Target, a SpoVT-AbrB domain-containing protein: MSGDKKKKTKRTVKGQLVLKTFARTTKSESLGVYLQTAEESFLIRPAAGNPFMDNPLAALAGKFIEATGRKSDYVFFADSWKEIPEDEAR

Starting binder, a nanobody (VHH): QVQLVESGGGLVQPGGSLRLSCAASGRLDSLIMINWVRQPPGKGLEWVSGIMWSDDFDVYADSVEGRFTIIRDNDKKMVYLQMTSLKTEDTAVYYCAKDDVEGTDRADRGLSEGQGTQVTVSS

Predicted complex (target, then binder):
């Protein structure tokens, strides 16, 4: 029970980056950058979130990465990441 | 639509403190995160800190960690930046910026409707 008021614990996650166009059936377009792991899929973005810069993870779409950061709700805020071979991500 | 208005800047000496305020209004139900960004003289925008609107999560740039604290008050619809141990390199115009990642149109990308708030750290 002693952890329920602490900050989120850093984790390392591995998976495949996928772009999903969530609202293409409307008059607007929006891209989300997702990491698909063996267990779940969640939005991923740099923790140093300058909202006026493109998400650099989008350029790695289709690639497999290892990322370290903290997950809050549906979003993983990555402090760091690196591309890894597919066989290392399983 | 979310509108953000910041205030609280001023002139302080090195080592001094200030608290900046960011007032949020409008449609807050899609807001994921509010960020502080700053623009030092003659430079581009630099991210400072961010806080989730609906979760207990905050994050800081390395250059301010340990000196600045981001604070959220959902009842008052406010986010604050408590700055301490200020340095001359903290001199900048400070803006708050929204982040509502589910937006289908990125044309209005998050800087406040205000002019920013000037922080000047000078000995």
């Amino acid at each position: 029970m002693s952890g329920d008021k602490k900050k989120k614990t850093k984790r390392t996650v591995k998976g495949q980056l996928v772009l999903k166009t969530f609202a293409r059936t409307t008059k607007s377009e929006s891209l989300g950058v997702y990491l698909q792991t063996a267990e779940e899929s969640f939005l991923i973005r740099p923790a140093a979130g300058n909202p006026f810069m493109d998400n650099p993870l989008a350029a790695l779409a289709g690639k497999f990465i290892e990322a370290t950061g903290r997950k809050s709700d549906y979003v993983f805020f990555a402090d760091s990441w690196k591309e890894i071979p597919e066989d290392e991500a399983r | 639509q979310v509108q953000l208005v910041e205030s609280g800047g001023g002139l302080v000496q090195p080592g001094g403190s200030l608290r900046l305020s960011c007032a949020a209004s409008g449609r807050l139900d899609s807001l994921i995160m509010i960020n502080w960004v700053r623009q030092p003289p003659g430079k581009g925008l630099e991210w400072v800190s961010g806080i989730m609107w609906s979760d207990d999560f905050d994050v800081y740039a390395d250059s301010v960690e340990g000196r600045f604290t981001i604070i959220r008050d959902n009842d008052k619809k406010m986010v604050y930046l408590q700055m301490t141990s200020l340095k001359t390199e903290d001199t900048a115009v400070y803006y708050c910026a929204k982040d509502d990642v589910e937006g289908t149109d990125r044309a209005d990308r998050g800087l406040s409707e205000g002019q920013g708030t000037q922080v000047t750290v000078s000995s």

Residues were numbered sequentially along each chain, not by an antibody scheme. All structures and outcomes were computed rather than measured, each effect coming from a comparison of predicted interfaces.

The site combined a patch of strands with a neighboring loop. On the strands, target Phe77 was covered by binder Met33, Met52 and Phe57, and target Arg45 formed a salt bridge with binder Asp99. Along the loop, binder Trp47 lay against target Ala48 to Asn50, while binder Val37, Leu45 and Leu111 gathered around target Phe52. Binder Asp55 and Asp58 paired with target Lys8 and Lys7, respectively. This design was the initial baseline.

The first variant, D56Y/D105R, had lower predicted affinity and was not kept. Binder Asp56 had only grazed target Lys8, and Asp105 had made no consistent contact. The variant could not be placed reliably on the target. Removing acidic side chains, one of them beside a lysine-rich stretch of the target, may have weakened electrostatic attraction, but the two effects could not be separated.

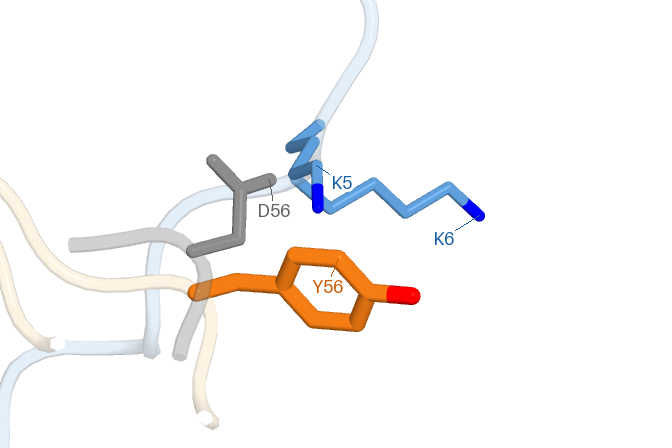
D56Y is shown with target Lys5 and Lys6, with the old side chain in gray, the new one in orange and target residues in blue. Each close-up shows one of several predicted models, with close polar atoms joined by dashes; the text follows the consensus of the predictions, so the two can differ.

E102R/G103S/D108S raised predicted affinity and became the baseline. Binder Glu102 had lacked a stable partner, whereas Arg102 lay against target Phe22 and Leu43, plausibly because arginine's long chain and flat guanidinium group suit a nonpolar surface better than a carboxylate does. Ser103 brushed target Leu31, position 108 stayed unengaged, and the binder's own Leu31 gained contact with target Tyr74. Arg102 offered a possible explanation, although no mutation was tested alone.

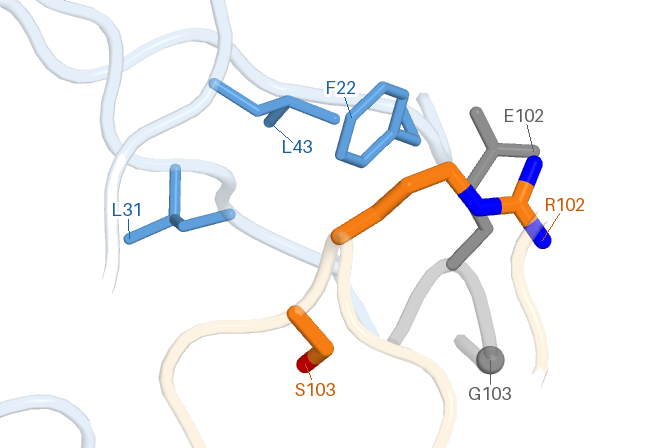
E102R/G103S is shown with target Phe22, Leu31 and Leu43, the old binder superimposed on the new pose.

With F57L/V101I/R106L, predicted affinity was lower and the baseline stood. All three binder positions had been engaged: Phe57 with target Arg70 and Phe77, Val101 with target Arg45 and Val75, and Arg106 with target Phe52, Met53 and Asp54. No dependable complex emerged. Leucine could not have preserved the salt bridge from Arg106 to Asp54, but the lost ring at 57 or added bulk at 101 might equally have been responsible.

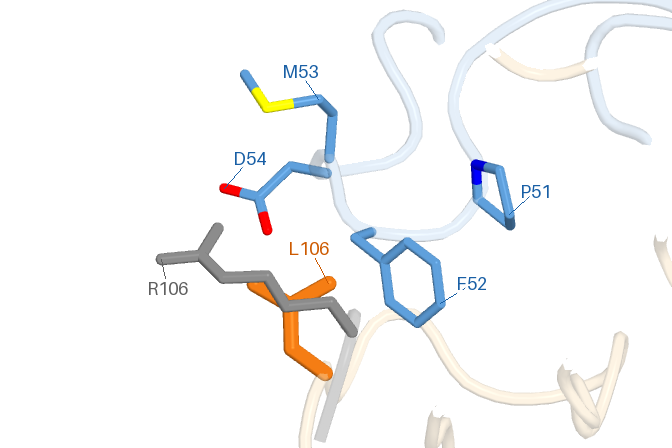
R106L is shown beside target Pro51, Phe52, Met53 and Asp54.

Predicted affinity was much lower for F57L/D99Y/D100E, which was discarded. The mutations removed both the binder ring that had rested on target Arg70 and Phe77 and the Asp99 charge that had paired with target Arg45. Binder Asp100 had touched that arginine only lightly. The variant's binding mode was unresolved, so these losses remained inferred causes.

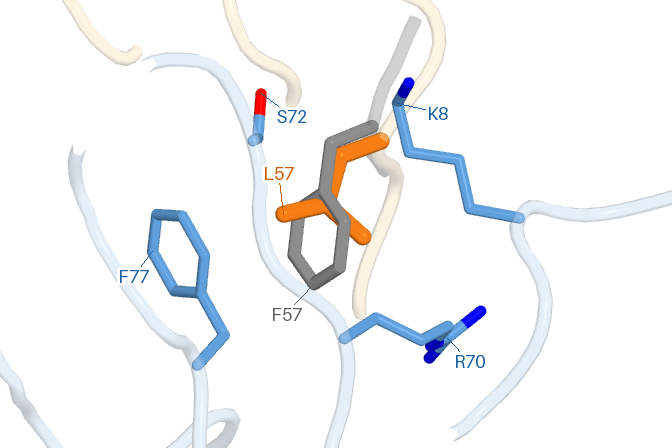
F57L is shown among target Lys8, Arg70, Ser72 and Phe77.

T104N/R109S/L111I left predicted affinity essentially unchanged and was not adopted. Like the threonine, binder Asn104 made backbone hydrogen bonds with target Leu31 and Asn55, but it no longer contacted target Gly32 or Ala58. Ser109 removed a positive charge near target Arg45 and hydrogen-bonded to the backbone of target Pro51, while Ile111 stayed against target Phe52. Small gains and losses may have cancelled.

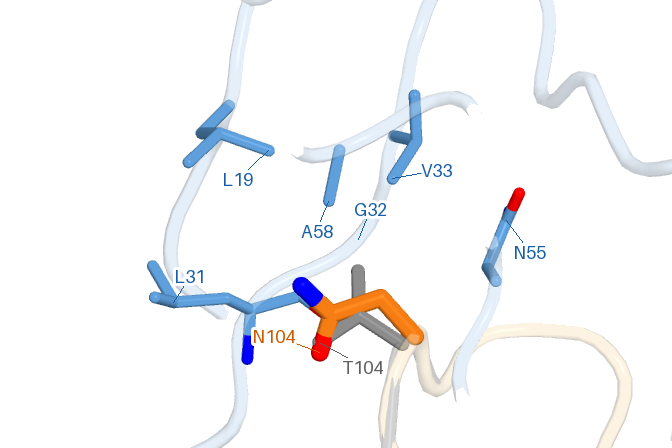
T104N is shown with target Leu31, Gly32, Val33, Asn55 and Ala58.

D99Y/R102I lowered predicted affinity and was set aside. In the baseline, binder Asp99 had paired with target Arg45, and binder Arg102 had covered target Phe22 and Leu43. The variant had no well-defined position on the target. Both variants containing D99Y had now behaved this way, which suggested a role for the salt bridge without isolating it.

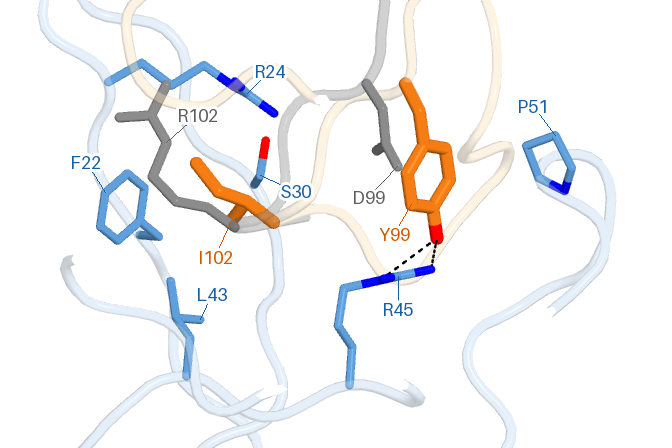
D99Y/R102I is shown with target Phe22, Leu43, Arg45 and Pro51.

For S54G/D55N, predicted affinity was about the same, and the baseline was retained. Gly54 gave up a marginal contact with target Tyr74. Binder Asn55 still hydrogen-bonded to target Ser72 and Asp73, but lacked both the salt bridge to target Lys8 and the like-charge approach to Asp73, so lost attraction may have been offset by relieved repulsion. Binder Val37 also lost contact with target Phe52.

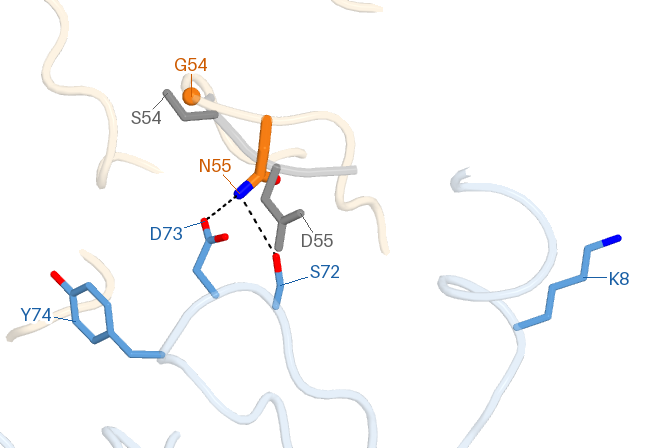
S54G/D55N is shown near target Lys8, Ser72, Asp73 and Tyr74.

L31W/T104V gave higher predicted affinity, and both mutations were carried forward. Binder Trp31 took over the contact with target Tyr74, offering a broad aromatic face, and binder Ser30 gained a hydrogen bond to the same tyrosine. Val104 kept the backbone bonds to target Leu31 and Asn55 and sat against target Leu31, Gly32 and Ala58, though no longer Val33. Valine has threonine's shape without its hydroxyl, which may have suited this largely nonpolar patch. Either mutation could have produced the gain.

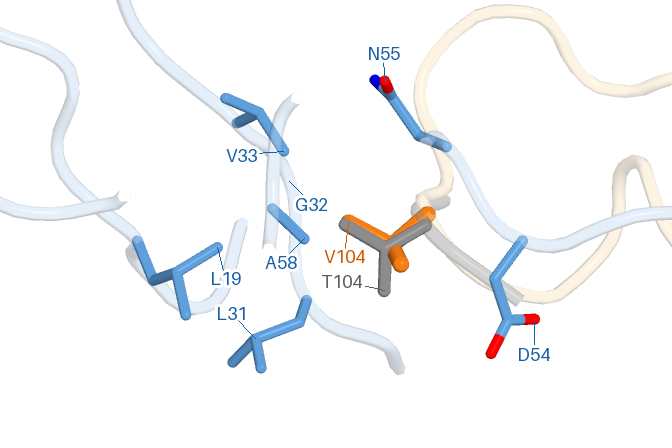
T104V is shown among target Leu31, Gly32, Val33, Asn55 and Ala58.

V59A/V101L was much lower in predicted affinity and was dropped. Ala59 scarcely reached target Ala47, which the valine had covered. Leu101 contacted the same target residues as Val101, namely Arg45, Val75 and Phe77, but hydrogen bonds from binder Ser30 to target Tyr74 and from binder Asp55 to target Ser72 disappeared. The longer side chain may have shifted the binder, at a cost that new contacts, including a salt bridge from binder Glu65 to target Lys7, did not repay.

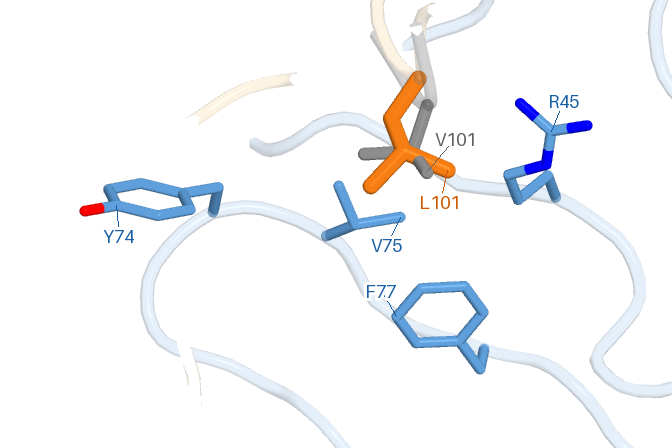
V101L is shown with target Arg45, Tyr74, Val75 and Phe77.

With F57M/V101W, predicted affinity fell, leaving the baseline in place. Met57 retained the phenylalanine's partners and added target Lys71 and Ser72. Trp101 reached target Leu43 and Tyr74 but left Phe77, while binder Ser30 and Trp31 both lost their hold on Tyr74. The large ring at 101 may have displaced them, so that touching more residues did not mean a better fit.

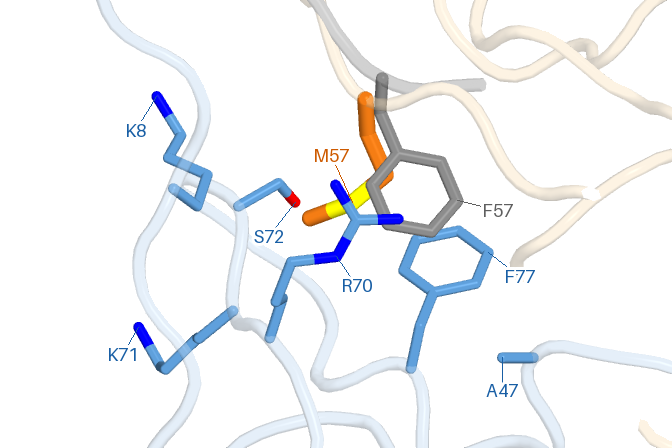
F57M is shown with target Lys8, Arg70, Lys71, Ser72 and Phe77.

W31R/D105T reduced predicted affinity and was not kept. Unlike the tryptophan, binder Arg31 found no lasting partner, and the hydrogen bond from binder Ser30 to target Tyr74 was lost, as was contact between binder Val101 and target Phe77. Thr105 remained peripheral, skimming target Leu31 and Asp54. The contacts pointed toward the losses around Tyr74, without excluding an effect at 105.

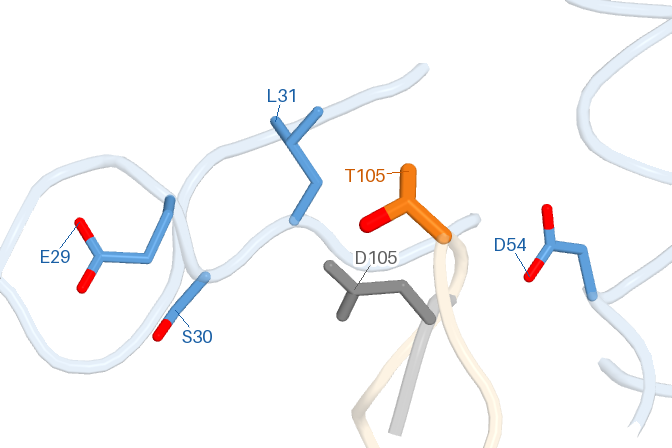
D105T is shown near target Glu29, Ser30, Leu31 and Asp54.

The variant W31L/A107S/G110H had lower predicted affinity than the baseline, which was retained. The restored binder Leu31 still met target Tyr74, but binder Ser30 disengaged from it. Neither Ser107 nor His110 made a persistent contact, whereas Gly110 had grazed target Phe52. The result was consistent with tryptophan supporting the arrangement around Tyr74 better than leucine, although the other mutations could have altered the binder loop.

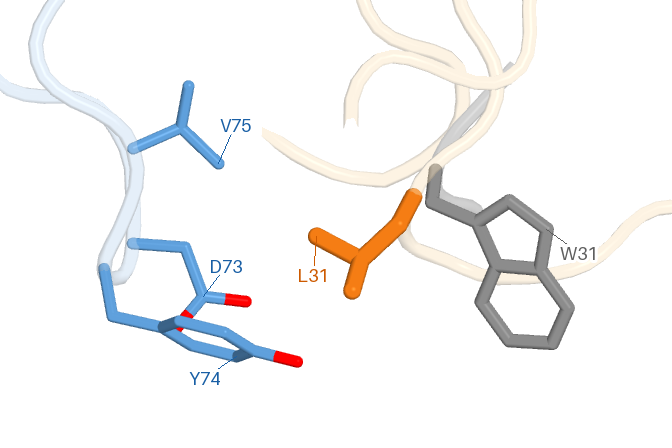
W31L is shown beside target Asp73, Tyr74 and Val75.

With V59A/R106Y, predicted affinity was lower, and neither mutation was adopted. Binder Arg106 had only brushed target Pro51 in this baseline, while Tyr106 spread over target Pro51, Phe52 and Met53 and made a backbone hydrogen bond to Asp54. However, Ala59 again lost most of the contact with target Ala47, and binder Val104 exchanged target Gly32 for Val33. Both V59A variants had fared worse, suggesting that alanine was too small there.

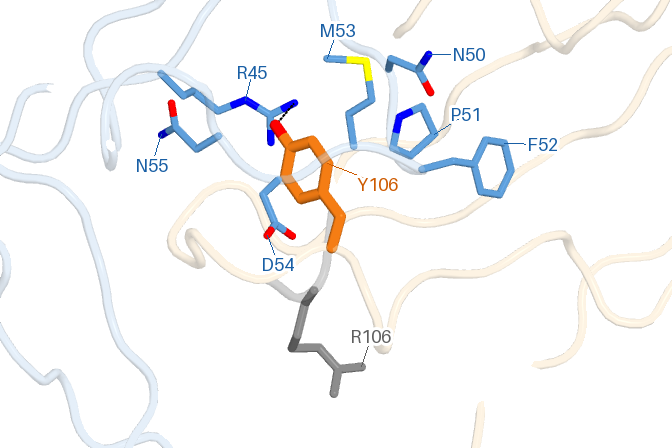
R106Y is shown with target Arg45 and the loop from Asn50 to Asn55.

W31I/V104W gave much lower predicted affinity and was rejected. Binder Trp31 had rested on target Tyr74, and binder Val104 had fitted against target Leu31, Gly32 and Ala58 while its backbone bonded to target Leu31 and Asn55. No reliable arrangement was found for the variant. Tryptophan may have been too bulky where the two backbones ran so close, although losing the ring at binder position 31 could also have contributed.

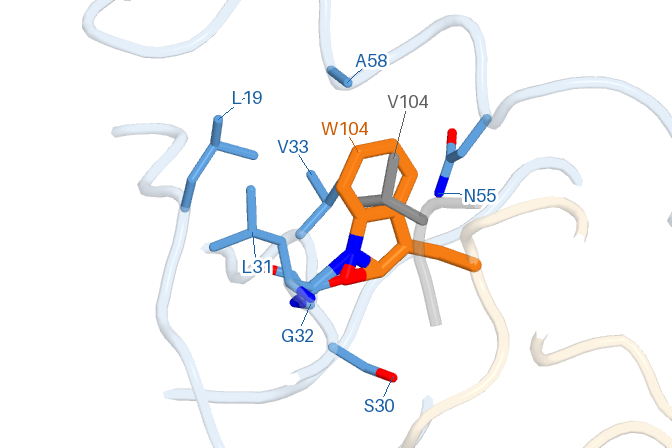
V104W is shown among target Leu31, Gly32, Val33, Asn55 and Ala58.

V59K/G110V lowered predicted affinity and was discarded. Lys59 kept contact with target Ala47, hydrogen-bonded to its backbone and reached target Phe77, while Val110 had no regular partner. Elsewhere, binder Asp55 lost its bonds to target Lys8 and Ser72, and binder Val104 lost its backbone bond to target Asn55. These more distant losses may have outweighed the local gains.

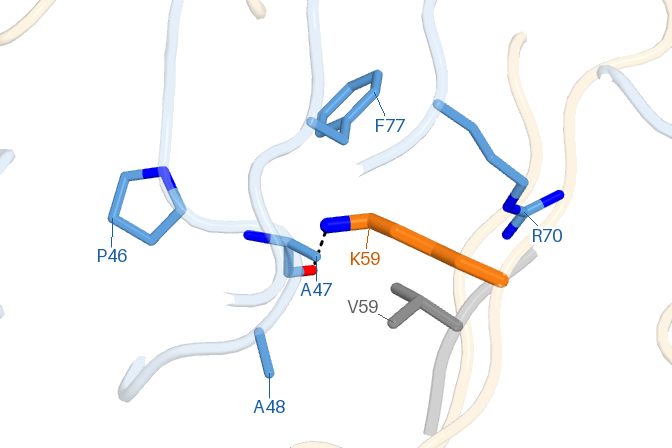
V59K is shown with target Pro46, Ala47, Ala48, Arg70 and Phe77.

For D105R/L111P, predicted affinity was higher, and the variant became the baseline. Binder Arg105, like the aspartate, only skimmed target Asp54, and Pro111 touched target Phe52 as lightly as Leu111 had. Binder Asp58 lost a backbone hydrogen bond to target Arg70. The contacts therefore did not explain the gain. Reversing the charge near target Asp54 or stiffening the binder loop with proline may have helped, but D105R had also appeared in an unfavorable variant with D56Y, and neither mutation was isolated.

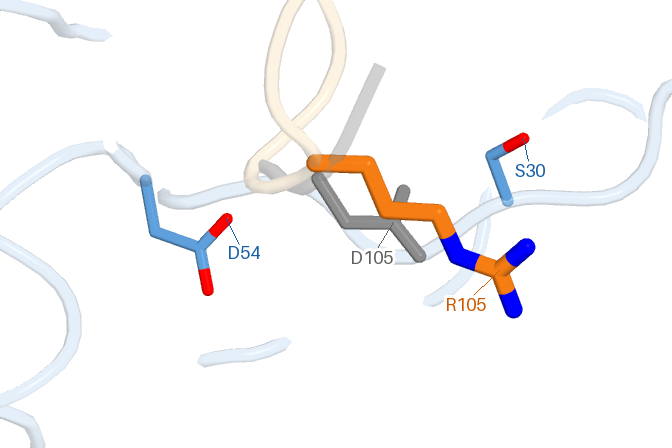
D105R is shown near target Ser30 and Asp54.

The best design carried L31W/E102R/G103S/T104V/D105R/D108S/L111P. Its predicted affinity was much higher than that of the starting binder, and its interface was modelled with moderate confidence.

Final binder: QVQLVESGGGLVQPGGSLRLSCAASGRLDSWIMINWVRQPPGKGLEWVSGIMWSDDFDVYADSVEGRFTIIRDNDKKMVYLQMTSLKTEDTAVYYCAKDDVRSVRRASRGPSEGQGTQVTVSS

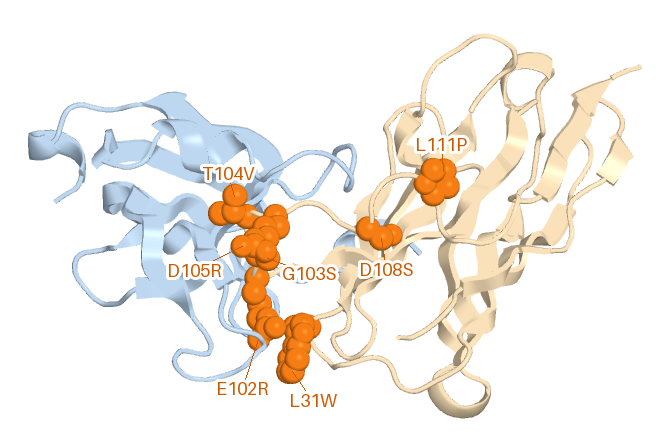
The final complex is shown with the target in pale blue, the binder in pale orange and the side chains that differ from the start as orange spheres.

Overall, the predictions favored nonpolar cover for two target phenylalanines: Phe77, met by binder Met33, Met52, Phe57 and Val101, and Phe52, surrounded by binder Val37, Leu45, Ala97, Arg106 and Ala107. Binder Trp47 lay along the adjoining target loop. The favored designs kept an acid at binder position 99 opposite target Arg45, a long arginine at 102 over target Phe22 and Leu43, and a hydrogen-bonding side chain at 55 beside target Ser72. Compact valines were preferred at binder positions 59, 101 and 104, the last also pairing its backbone with the target's. Tryptophan was preferred at binder position 31, although its contact with target Tyr74 was not evident in the final interface. With the caveat that mutations were always tested in combination, the predictions argued against enlarging Val101, placing a bulky ring at 104, shrinking or charging Val59, and replacing Trp31, Phe57 or Asp99.